User: The target is a SnoaL-like domain-containing protein from Actinomycetes.

Target sequence: MTSGDLATRYLTEVSNERDPERRRKAIEGLFDEAIRYVDQDGPVDGREAFIRRIDDLAALMGPATLFSLKRPAQGVDDLLVFHWQLGTPDDDPVLGGSDVAIVRNGRITRLYAVLD

Starting nanobody, numbered sequentially along the chain: QVQLQESGGGLVQPGGSLRLSCAASGFTIRSYILGWFRQAPGKEREFVAASFYVSGRTNYADSVKGRFTISTDNAKNTVYLQMNSLNSGDTAVYYCAALRGLGLYYKYPSKYEYWGQGTQVTVSS

In silico complex, binder last:
Amino acid sequence: MTSGDLATRYLTEVSNERDPERRRKAIEGLFDEAIRYVDQDGPVDGREAFIRRIDDLAALMGPATLFSLKRPAQGVDDLLVFHWQLGTPDDDPVLGGSDVAIVRNGRITRLYAVLD
Amino acid sequence: QVQLQESGGGLVQPGGSLRLSCAASGFTIRSYILGWFRQAPGKEREFVAASFYVSGRTNYADSVKGRFTISTDNAKNTVYLQMNSLNSGDTAVYYCAALRGLGLYYKYPSKYEYWGQGTQVTVSS
Repeated sequence: MTSGDLATRYLTEVSNERDPERRRKAIEGLFDEAIRYVDQDGPVDGREAFIRRIDDLAALMGPATLFSLKRPAQGVDDLLVFHWQLGTPDDDPVLGGSDVAIVRNGRITRLYAVLD
Repeated sequence: QVQLQESGGGLVQPGGSLRLSCAASGFTIRSYILGWFRQAPGKEREFVAASFYVSGRTNYADSVKGRFTISTDNAKNTVYLQMNSLNSGDTAVYYCAALRGLGLYYKYPSKYEYWGQGTQVTVSS
């Protein structure tokens, strides 16, 4: 699985997924059990805490709001970097950011989200 | 330079209405959670309302739900607070504030990056 595939699957199957059960299954497949996720609200450690953080963030989203890649994801060794934008299909994006991840054995072990 | 400027405060009788405005300069409100907070004498600054421009969602403190409405005008880069059915418990200095992005802790004043100077609202008979 390429760096681009992993970033795309995260945005599609987790960030954009509105069904909590499908989102949980995707997280279990894409993220290490000991995942450390950090955003502006601080760190969470472990898959269950990460699931709760993502569920809480999803609750702030409107039904049509989607994340998409601004450009192809990039990687070197175990490092994955990708840039995203957030908006509705009919409007210009209103928010963007960058994620930096560490990938081991095809799973994300660390994920840092930084707003533009 | 970033600036938030509130206006529209004043003296009003119980049951009356006021509309507060907060004009933003130095940034566009489209990327921010826009919040209203208030502080009565001797009390901590407390959450009143927030608008999530990205999603269009709004959130209100229980004490103002149904009486207050937060709204935005992107063209004027301005956020508003319509306050109806005012009572003495609403007397406070009202502040607008901006927090970047999708912060979960939007009810906490310490999380907000930018603040206005405040505008006094006084409800008295």

All structures and binding changes here are computational predictions, not measurements.

What happens on mutating the nanobody's glycine 103 to alanine and leucine 104 to asparagine?

Advisor: This candidate is predicted to weaken binding greatly. In the starting CDR3, Gly103 only grazes the target, while Leu104 lies against target Asp41, Asp56, Leu57 and Leu60 and hydrogen-bonds to Asp41 through its backbone. The mutant cannot be placed reliably. Polar asparagine may suit those target leucines poorly, but either mutation could be responsible. The start remains the working design.

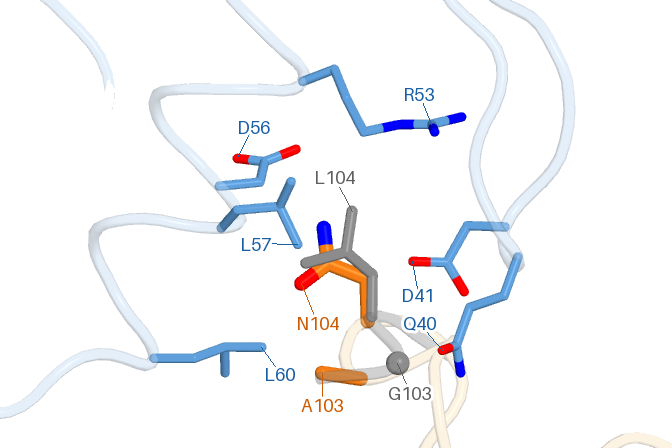
Leucine 104 to asparagine and glycine 103 to alanine are overlaid on the earlier pose, with old side chains gray, new ones orange and target residues, including Asp41, Leu57 and Leu60, blue. Each close-up shows one of several predicted models, with close polar atoms joined by dashes; the description keeps to bonds found in a majority of the models.

User: What about tyrosine 53 to arginine with leucine 102 to methionine?

Advisor: The pair underperforms badly in silico and is dropped. Beforehand, Tyr53 in CDR2 rests on target Val94, and Leu102 in CDR3 meets target Met61 and Leu95. No trustworthy pose emerges afterward. A charge beside valine is a plausible problem, though methionine may also contribute.

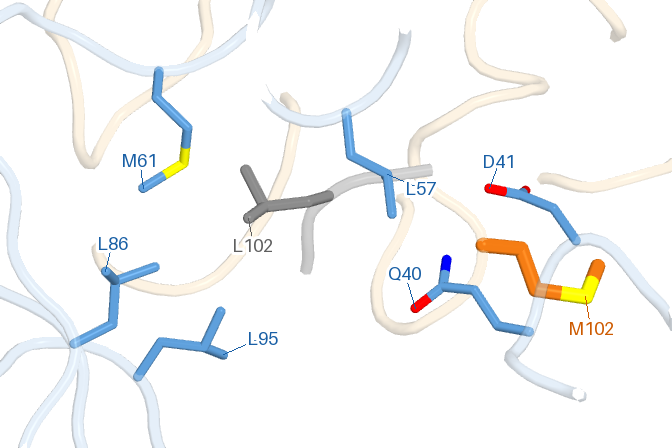
Leucine 102 to methionine is overlaid on the earlier pose near target Met61, Leu86 and Leu95.

User: And arginine 30 to lysine with arginine 100 to leucine?

Advisor: The predicted effect is positive, making this the working design. In CDR1, Lys30 keeps arginine's contact with target Val94 but loses its hydrogen bond to the Asp92 backbone. In CDR3, Leu100 retains a backbone hydrogen bond to target Gln40 and contact with Leu115, giving up a bond to the Asp116 backbone. Leucine may better match its nonpolar neighbor, although neither mutation is tested alone.

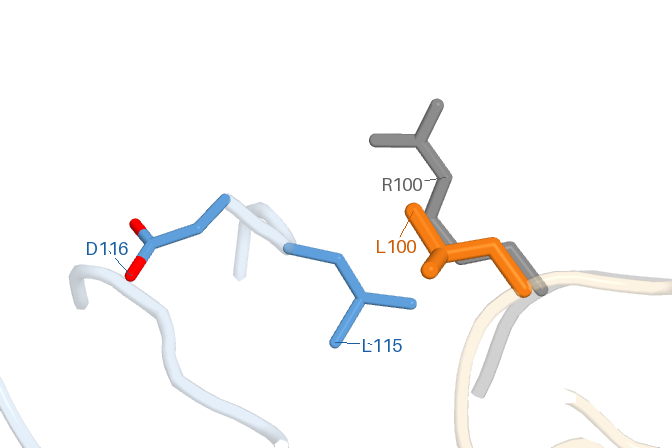
Arginine 100 to leucine is shown beside target Leu115 and Asp116.

User: How do leucine 102 to valine, glycine 103 to serine and tyrosine 105 to leucine fare?

Advisor: Together they are predicted to strengthen binding, and all three carry forward. Where Leu102 touched target Leu95, Val102 sits against Leu60 and Met61 and bonds through its backbone to Gln40. Ser103 turns glycine's glancing contact with target Asp41 into a hydrogen bond, and Leu105 leans on Asp41 as tyrosine did.

Elsewhere, binder Lys111 gains a bond to the target's Gln40 backbone, binder Val54 loses its backbone bond to target Thr65, and binder Leu104 stops packing against Asp41. The new hydrogen bonds may outweigh those losses.

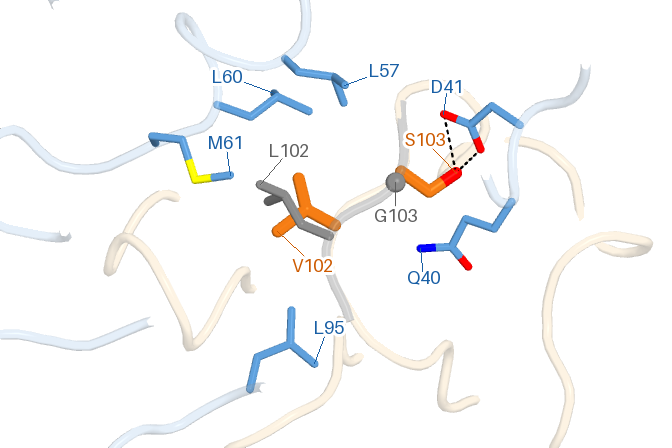
Leucine 102 to valine and glycine 103 to serine appear with target Gln40, Asp41, Leu60 and Met61.

User: What comes of tyrosine 53 to isoleucine and leucine 100 to aspartate?

Advisor: This candidate is computed to be unfavorable and is set aside. Ile53 loses tyrosine's contact with target Val94, and binder Ser31 loses its hydrogen bond to that residue's backbone. Asp100 merely brushes target Leu115 and Asp116, without leucine's packing or bond to Gln40. A carboxylate probably fits poorly near a leucine and another acid, though the losses at Val94 may matter too.

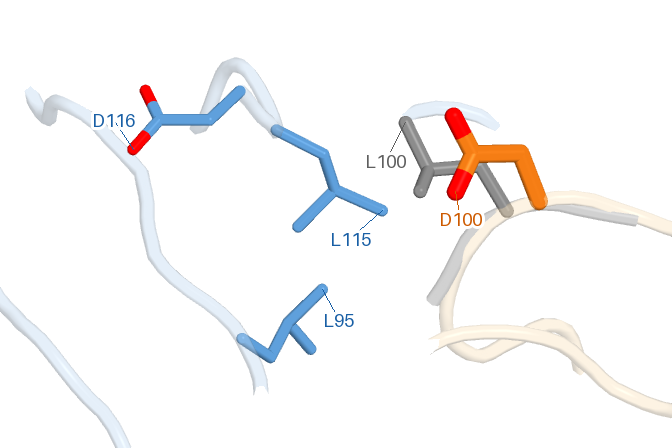
Leucine 100 to aspartate is shown with target Leu95, Leu115 and Asp116.

User: What about phenylalanine 52 to serine and valine 54 to isoleucine?

Advisor: These CDR2 mutations are predicted to boost binding and join the working design. Val54 touched target Leu86 and Val94; Ile54 touches Val94 and Leu95 and forms a backbone-to-backbone hydrogen bond with Gly62. Ser52 gives up phenylalanine's contact with target Leu60. Binder Ser55 now packs there, losing its bond to the Leu60 backbone and its contact with Met61, and binder Lys111 loses its bond to target Gln40. The loop may settle better against this hydrophobic surface, but the credit belongs to the pair.

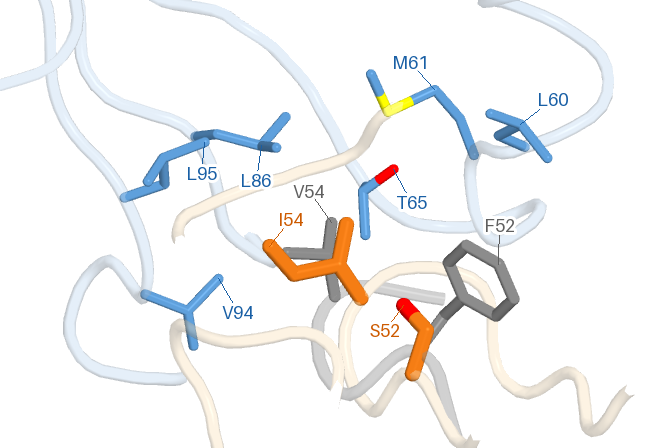
Valine 54 to isoleucine and phenylalanine 52 to serine appear with target Leu60, Leu86, Val94 and Leu95.

User: And arginine 57 to lysine with glutamate 113 to aspartate?

Advisor: Predicted binding is about the same, so the working design stays. Lys57 in CDR2 hydrogen-bonds to the target's Ala59 backbone just as arginine does, and neither acid at binder position 113 makes lasting contact.

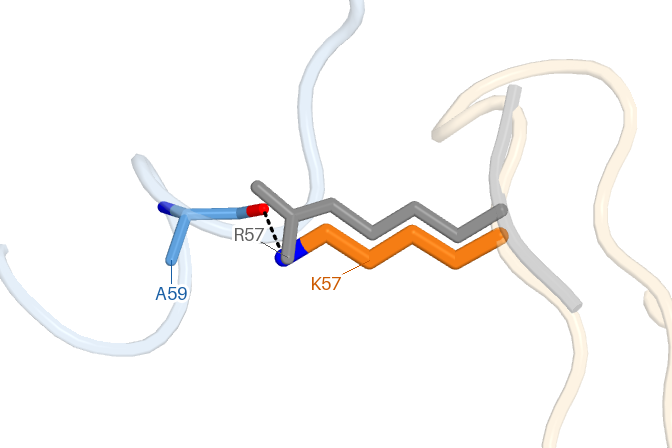
Arginine 57 to lysine is shown beside target Ala59.

User: What do threonine 58 to serine, tyrosine 108 to arginine and glutamate 113 to aspartate do?

Advisor: They are computed to be roughly neutral and are not kept. None of these positions steadily engages the target, before or after. Binder Lys111 regains its bond to the target's Gln40 backbone without evident benefit.

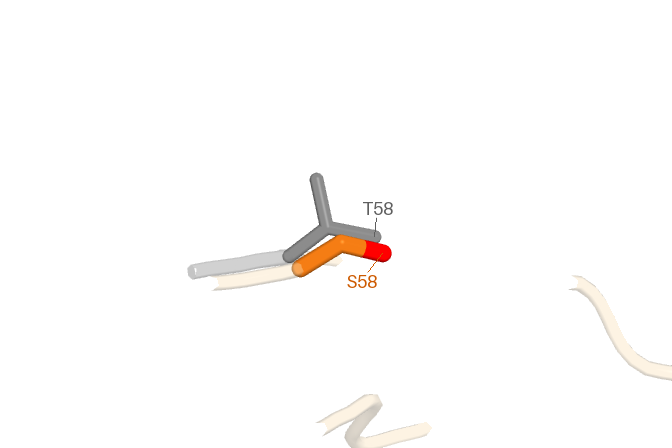
Threonine 58 to serine is shown with no target residue close enough to draw.

User: How about threonine 28 to serine and lysine 107 to glutamate?

Advisor: The predicted effect is negligible, and neither is adopted. Both positions lack steady target contact in either form, which probably explains why even a charge reversal is tolerated. The bond from binder Lys111 to target Gln40 appears here too.

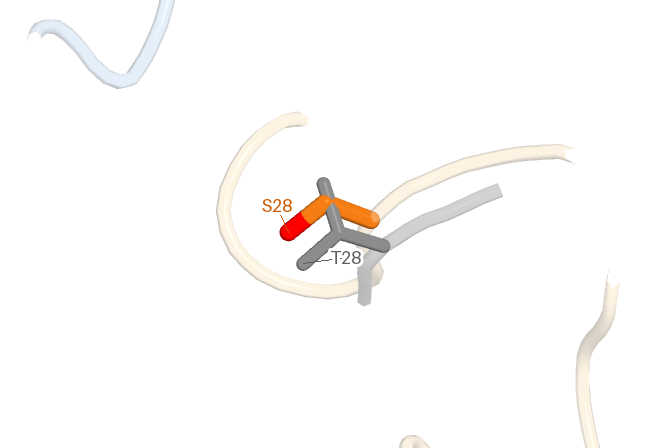
Threonine 28 to serine appears without any target residue in drawing range.

User: What if arginine 57 to lysine is paired with threonine 58 to serine?

Advisor: This candidate roughly ties the working design in silico and does not replace it. Lysine again preserves the hydrogen bond to target Ala59, while binder position 58 stays out of steady contact.

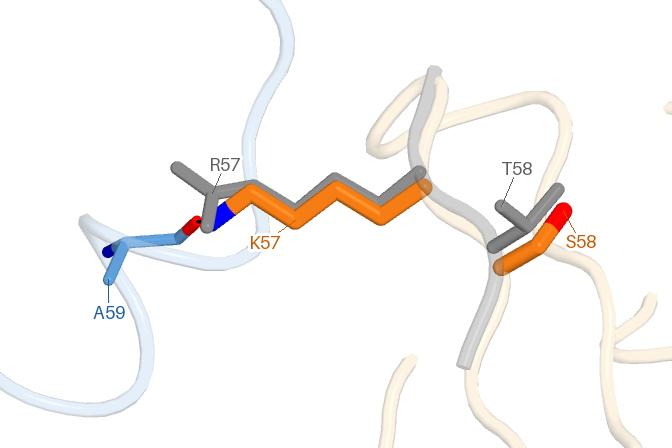
Arginine 57 to lysine and threonine 58 to serine are shown with target Ala59.

User: And serine 103 to lysine with lysine 111 to threonine?

Advisor: They are predicted to diminish binding sharply and are discarded. Lys103 trades serine's hydrogen bond to target Asp41 for one to the Gln40 backbone and presses against both residues. Packing against Asp41 passes from binder Leu105 to Leu104, and Thr111 loses lysine's faint contact with target Gln40. Lysine might seem a natural partner for aspartate, but its length may disturb the loop. The contacts alone do not explain so large a drop.

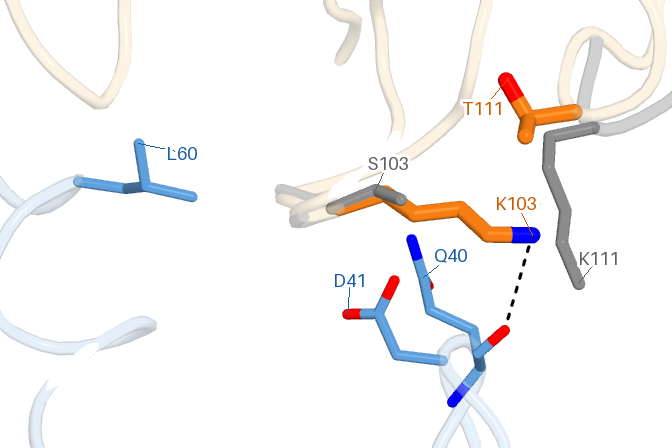
Serine 103 to lysine and lysine 111 to threonine appear with target Gln40, Asp41 and Leu60.

User: What about leucine 34 to methionine, threonine 58 to serine and lysine 107 to glutamate?

Advisor: Computed binding hardly moves, and the working design stands. Neither the old nor the new residues hold any steady contact with the target.

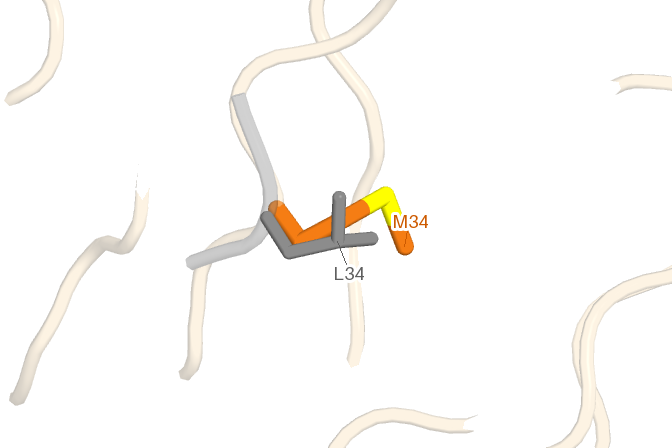
Leucine 34 to methionine is shown with no target residue near enough to include.

User: And leucine 34 to methionine with arginine 57 to lysine and threonine 58 to serine?

Advisor: The combination is about neutral in silico and is not retained. Binder positions 34 and 58 remain uninvolved, Lys57 keeps the bond to target Ala59, and binder Lys111 picks up its bond to target Gln40, which again seems to matter little.

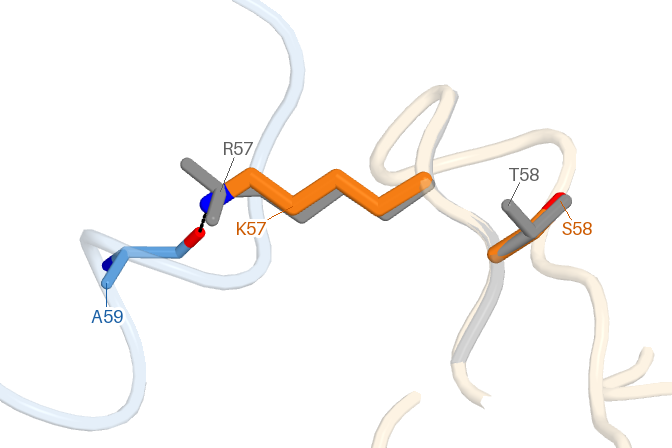
Target Ala59 is drawn alongside arginine 57 to lysine and threonine 58 to serine.

User: What follows from glycine 101 to alanine, serine 103 to aspartate and leucine 104 to serine?

Advisor: The predicted effect is strongly negative, so none is kept. In the working design, Gly101 skims target Leu95 and Leu115, Ser103 bonds to target Asp41, and Leu104 covers target Asp56, Leu57 and Leu60. The mutant has no dependable pose. Crowding at 101, repulsion between Asp103 and target Asp41, and lost hydrophobic packing at 104 are all possible causes.

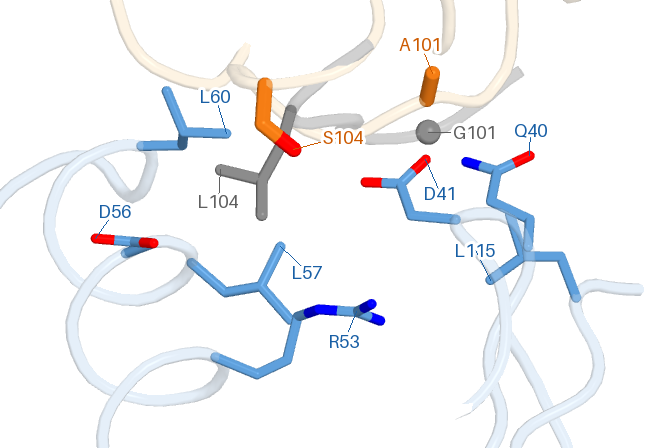
Leucine 104 to serine and glycine 101 to alanine are overlaid on the earlier pose near target Asp41, Leu57, Leu60 and Leu115.

User: How do leucine 99 to glycine, serine 103 to aspartate and leucine 104 to proline fare?

Advisor: This candidate underperforms by a wide margin in silico and is dropped. Leu99 only brushes target Gln40, whereas Ser103 and the Leu104 backbone both hydrogen-bond to target Asp41. The new pose is too uncertain to read. Proline lacks a backbone amide hydrogen and aspartate would face another acid, so both bonds may be at risk.

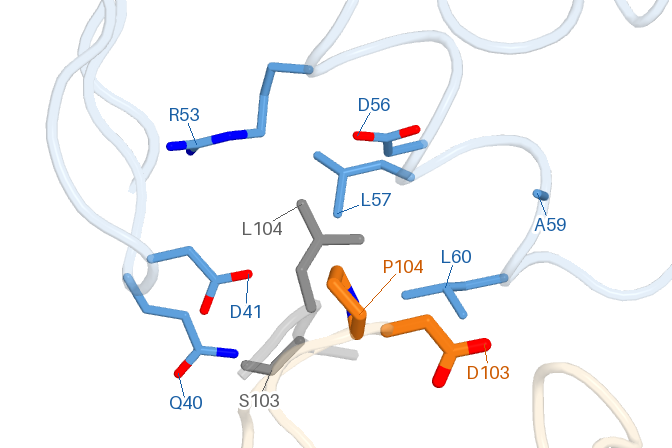
Leucine 104 to proline and serine 103 to aspartate are overlaid on the earlier pose near target Asp41, Asp56, Leu57 and Leu60.

User: What about lysine 30 to arginine, arginine 57 to serine and leucine 105 to lysine?

Advisor: The trio is computed to be highly unfavorable and is not adopted. Lys30 by now only grazes target Val94, and Arg30 just skims Asp92, Pro93 and Val94. Ser57 loses the bond to target Ala59, perhaps because it lacks the reach of arginine or lysine. Lys105 keeps leucine's contact with target Asp41 and adds a bond to its backbone, while binder Lys111 bonds to target Gln40. Extra hydrogen bonds thus guarantee nothing, and the cause of the drop is unclear.

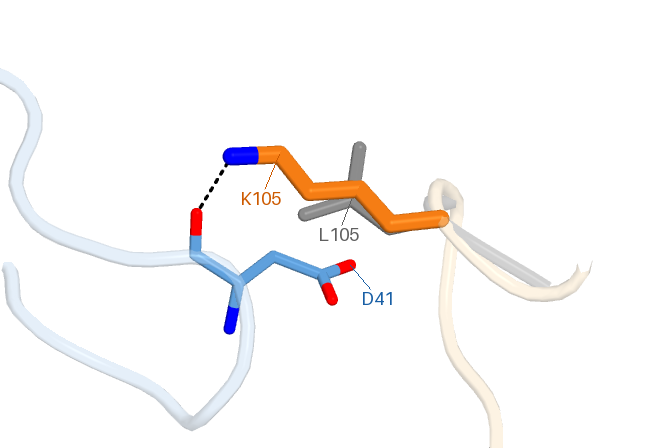
Leucine 105 to lysine is shown beside target Asp41.

User: And leucine 99 to tyrosine with glycine 101 to alanine?

Advisor: They are predicted to weaken binding severely, leaving the working design in place. Leu99 lightly touches target Gln40, as Gly101 does target Leu95 and Leu115, yet the mutant cannot be positioned reliably. Such faint contacts explain little; the loop may need glycine's small size or flexibility.

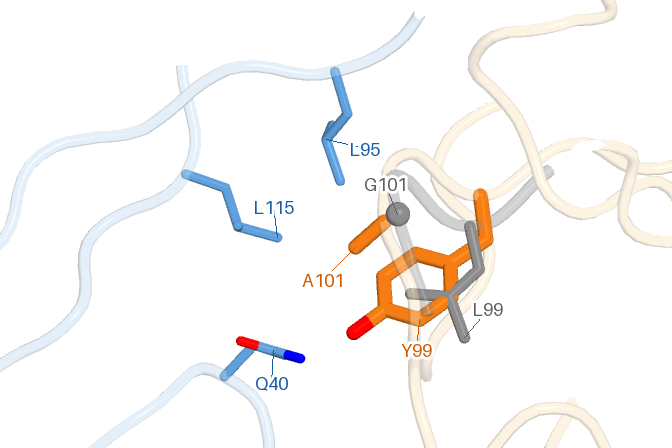
Glycine 101 to alanine and leucine 99 to tyrosine are overlaid on the earlier pose near target Gln40, Leu95 and Leu115.

User: What about leucine 99 to phenylalanine with glycine 101 to valine?

Advisor: A large negative effect is predicted, and the pair is discarded. The same lightly touching residues are replaced, and again no credible pose results. Every candidate replacing Gly101 fares this way, suggesting little room for a side chain, although each carries other mutations too.

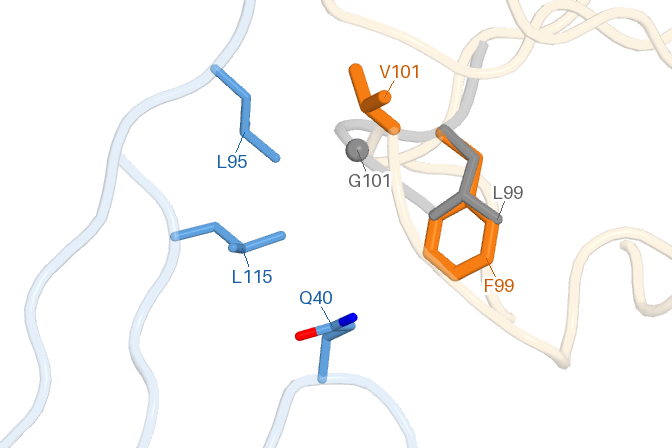
Glycine 101 to valine and leucine 99 to phenylalanine are overlaid on the earlier pose near target Gln40, Leu95 and Leu115.

User: Which design is best overall, and what does this target want from a binder?

Advisor: The working design from the sixth candidate far outperforms the start in silico, with a confidently predicted interface. Its new residues are Lys30, Ser52, Ile54, Leu100, Val102, Ser103 and Leu105.

Its sequence is: QVQLQESGGGLVQPGGSLRLSCAASGFTIKSYILGWFRQAPGKEREFVAASSYISGRTNYADSVKGRFTISTDNAKNTVYLQMNSLNSGDTAVYYCAALLGVSLLYKYPSKYEYWGQGTQVTVSS

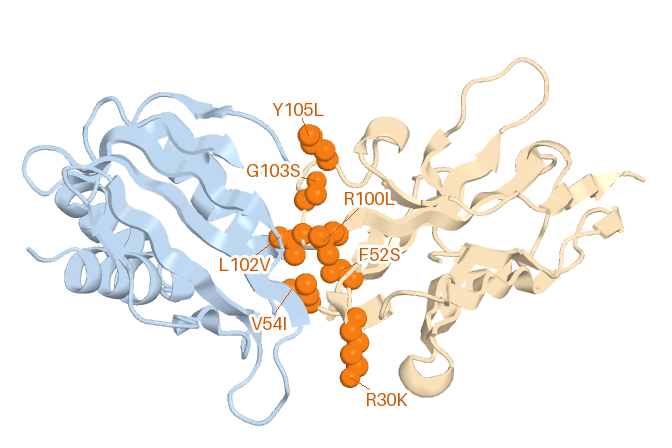
The final complex shows the target in pale blue and the binder in pale orange, with side chains that differ from the start as orange spheres.

The predictions favor a CDR3 of aliphatic side chains: Leu100 against target Leu95 and Leu115, Val102 against target Leu60 and Met61, Leu104 against the target helix at Asp56, Leu57 and Leu60, and Leu105 against target Asp41. Hydrogen bonds accompany this packing, from the backbone at 100 and 102 to target Gln40, and from the backbone at 104 and the small, polar Ser103 to target Asp41.

In CDR2, they favor aromatic Tyr53 on target Val94, branched Ile54 on target Val94 and Leu95 with a backbone bond to Gly62, small Ser55 on target Leu60, and arginine or lysine at 57 to reach the target's Ala59 backbone. Ser31 in CDR1 bonds to the target's Val94 backbone.

They disfavor candidates that replace binder Tyr53, Leu99, Gly101 or Leu104, put a charge at 100, 103 or 105, or shorten 57 to serine, though each warning rests on combined mutations. The mutations tried at binder positions 28, 34, 58, 107, 108 and 113 make little predicted difference.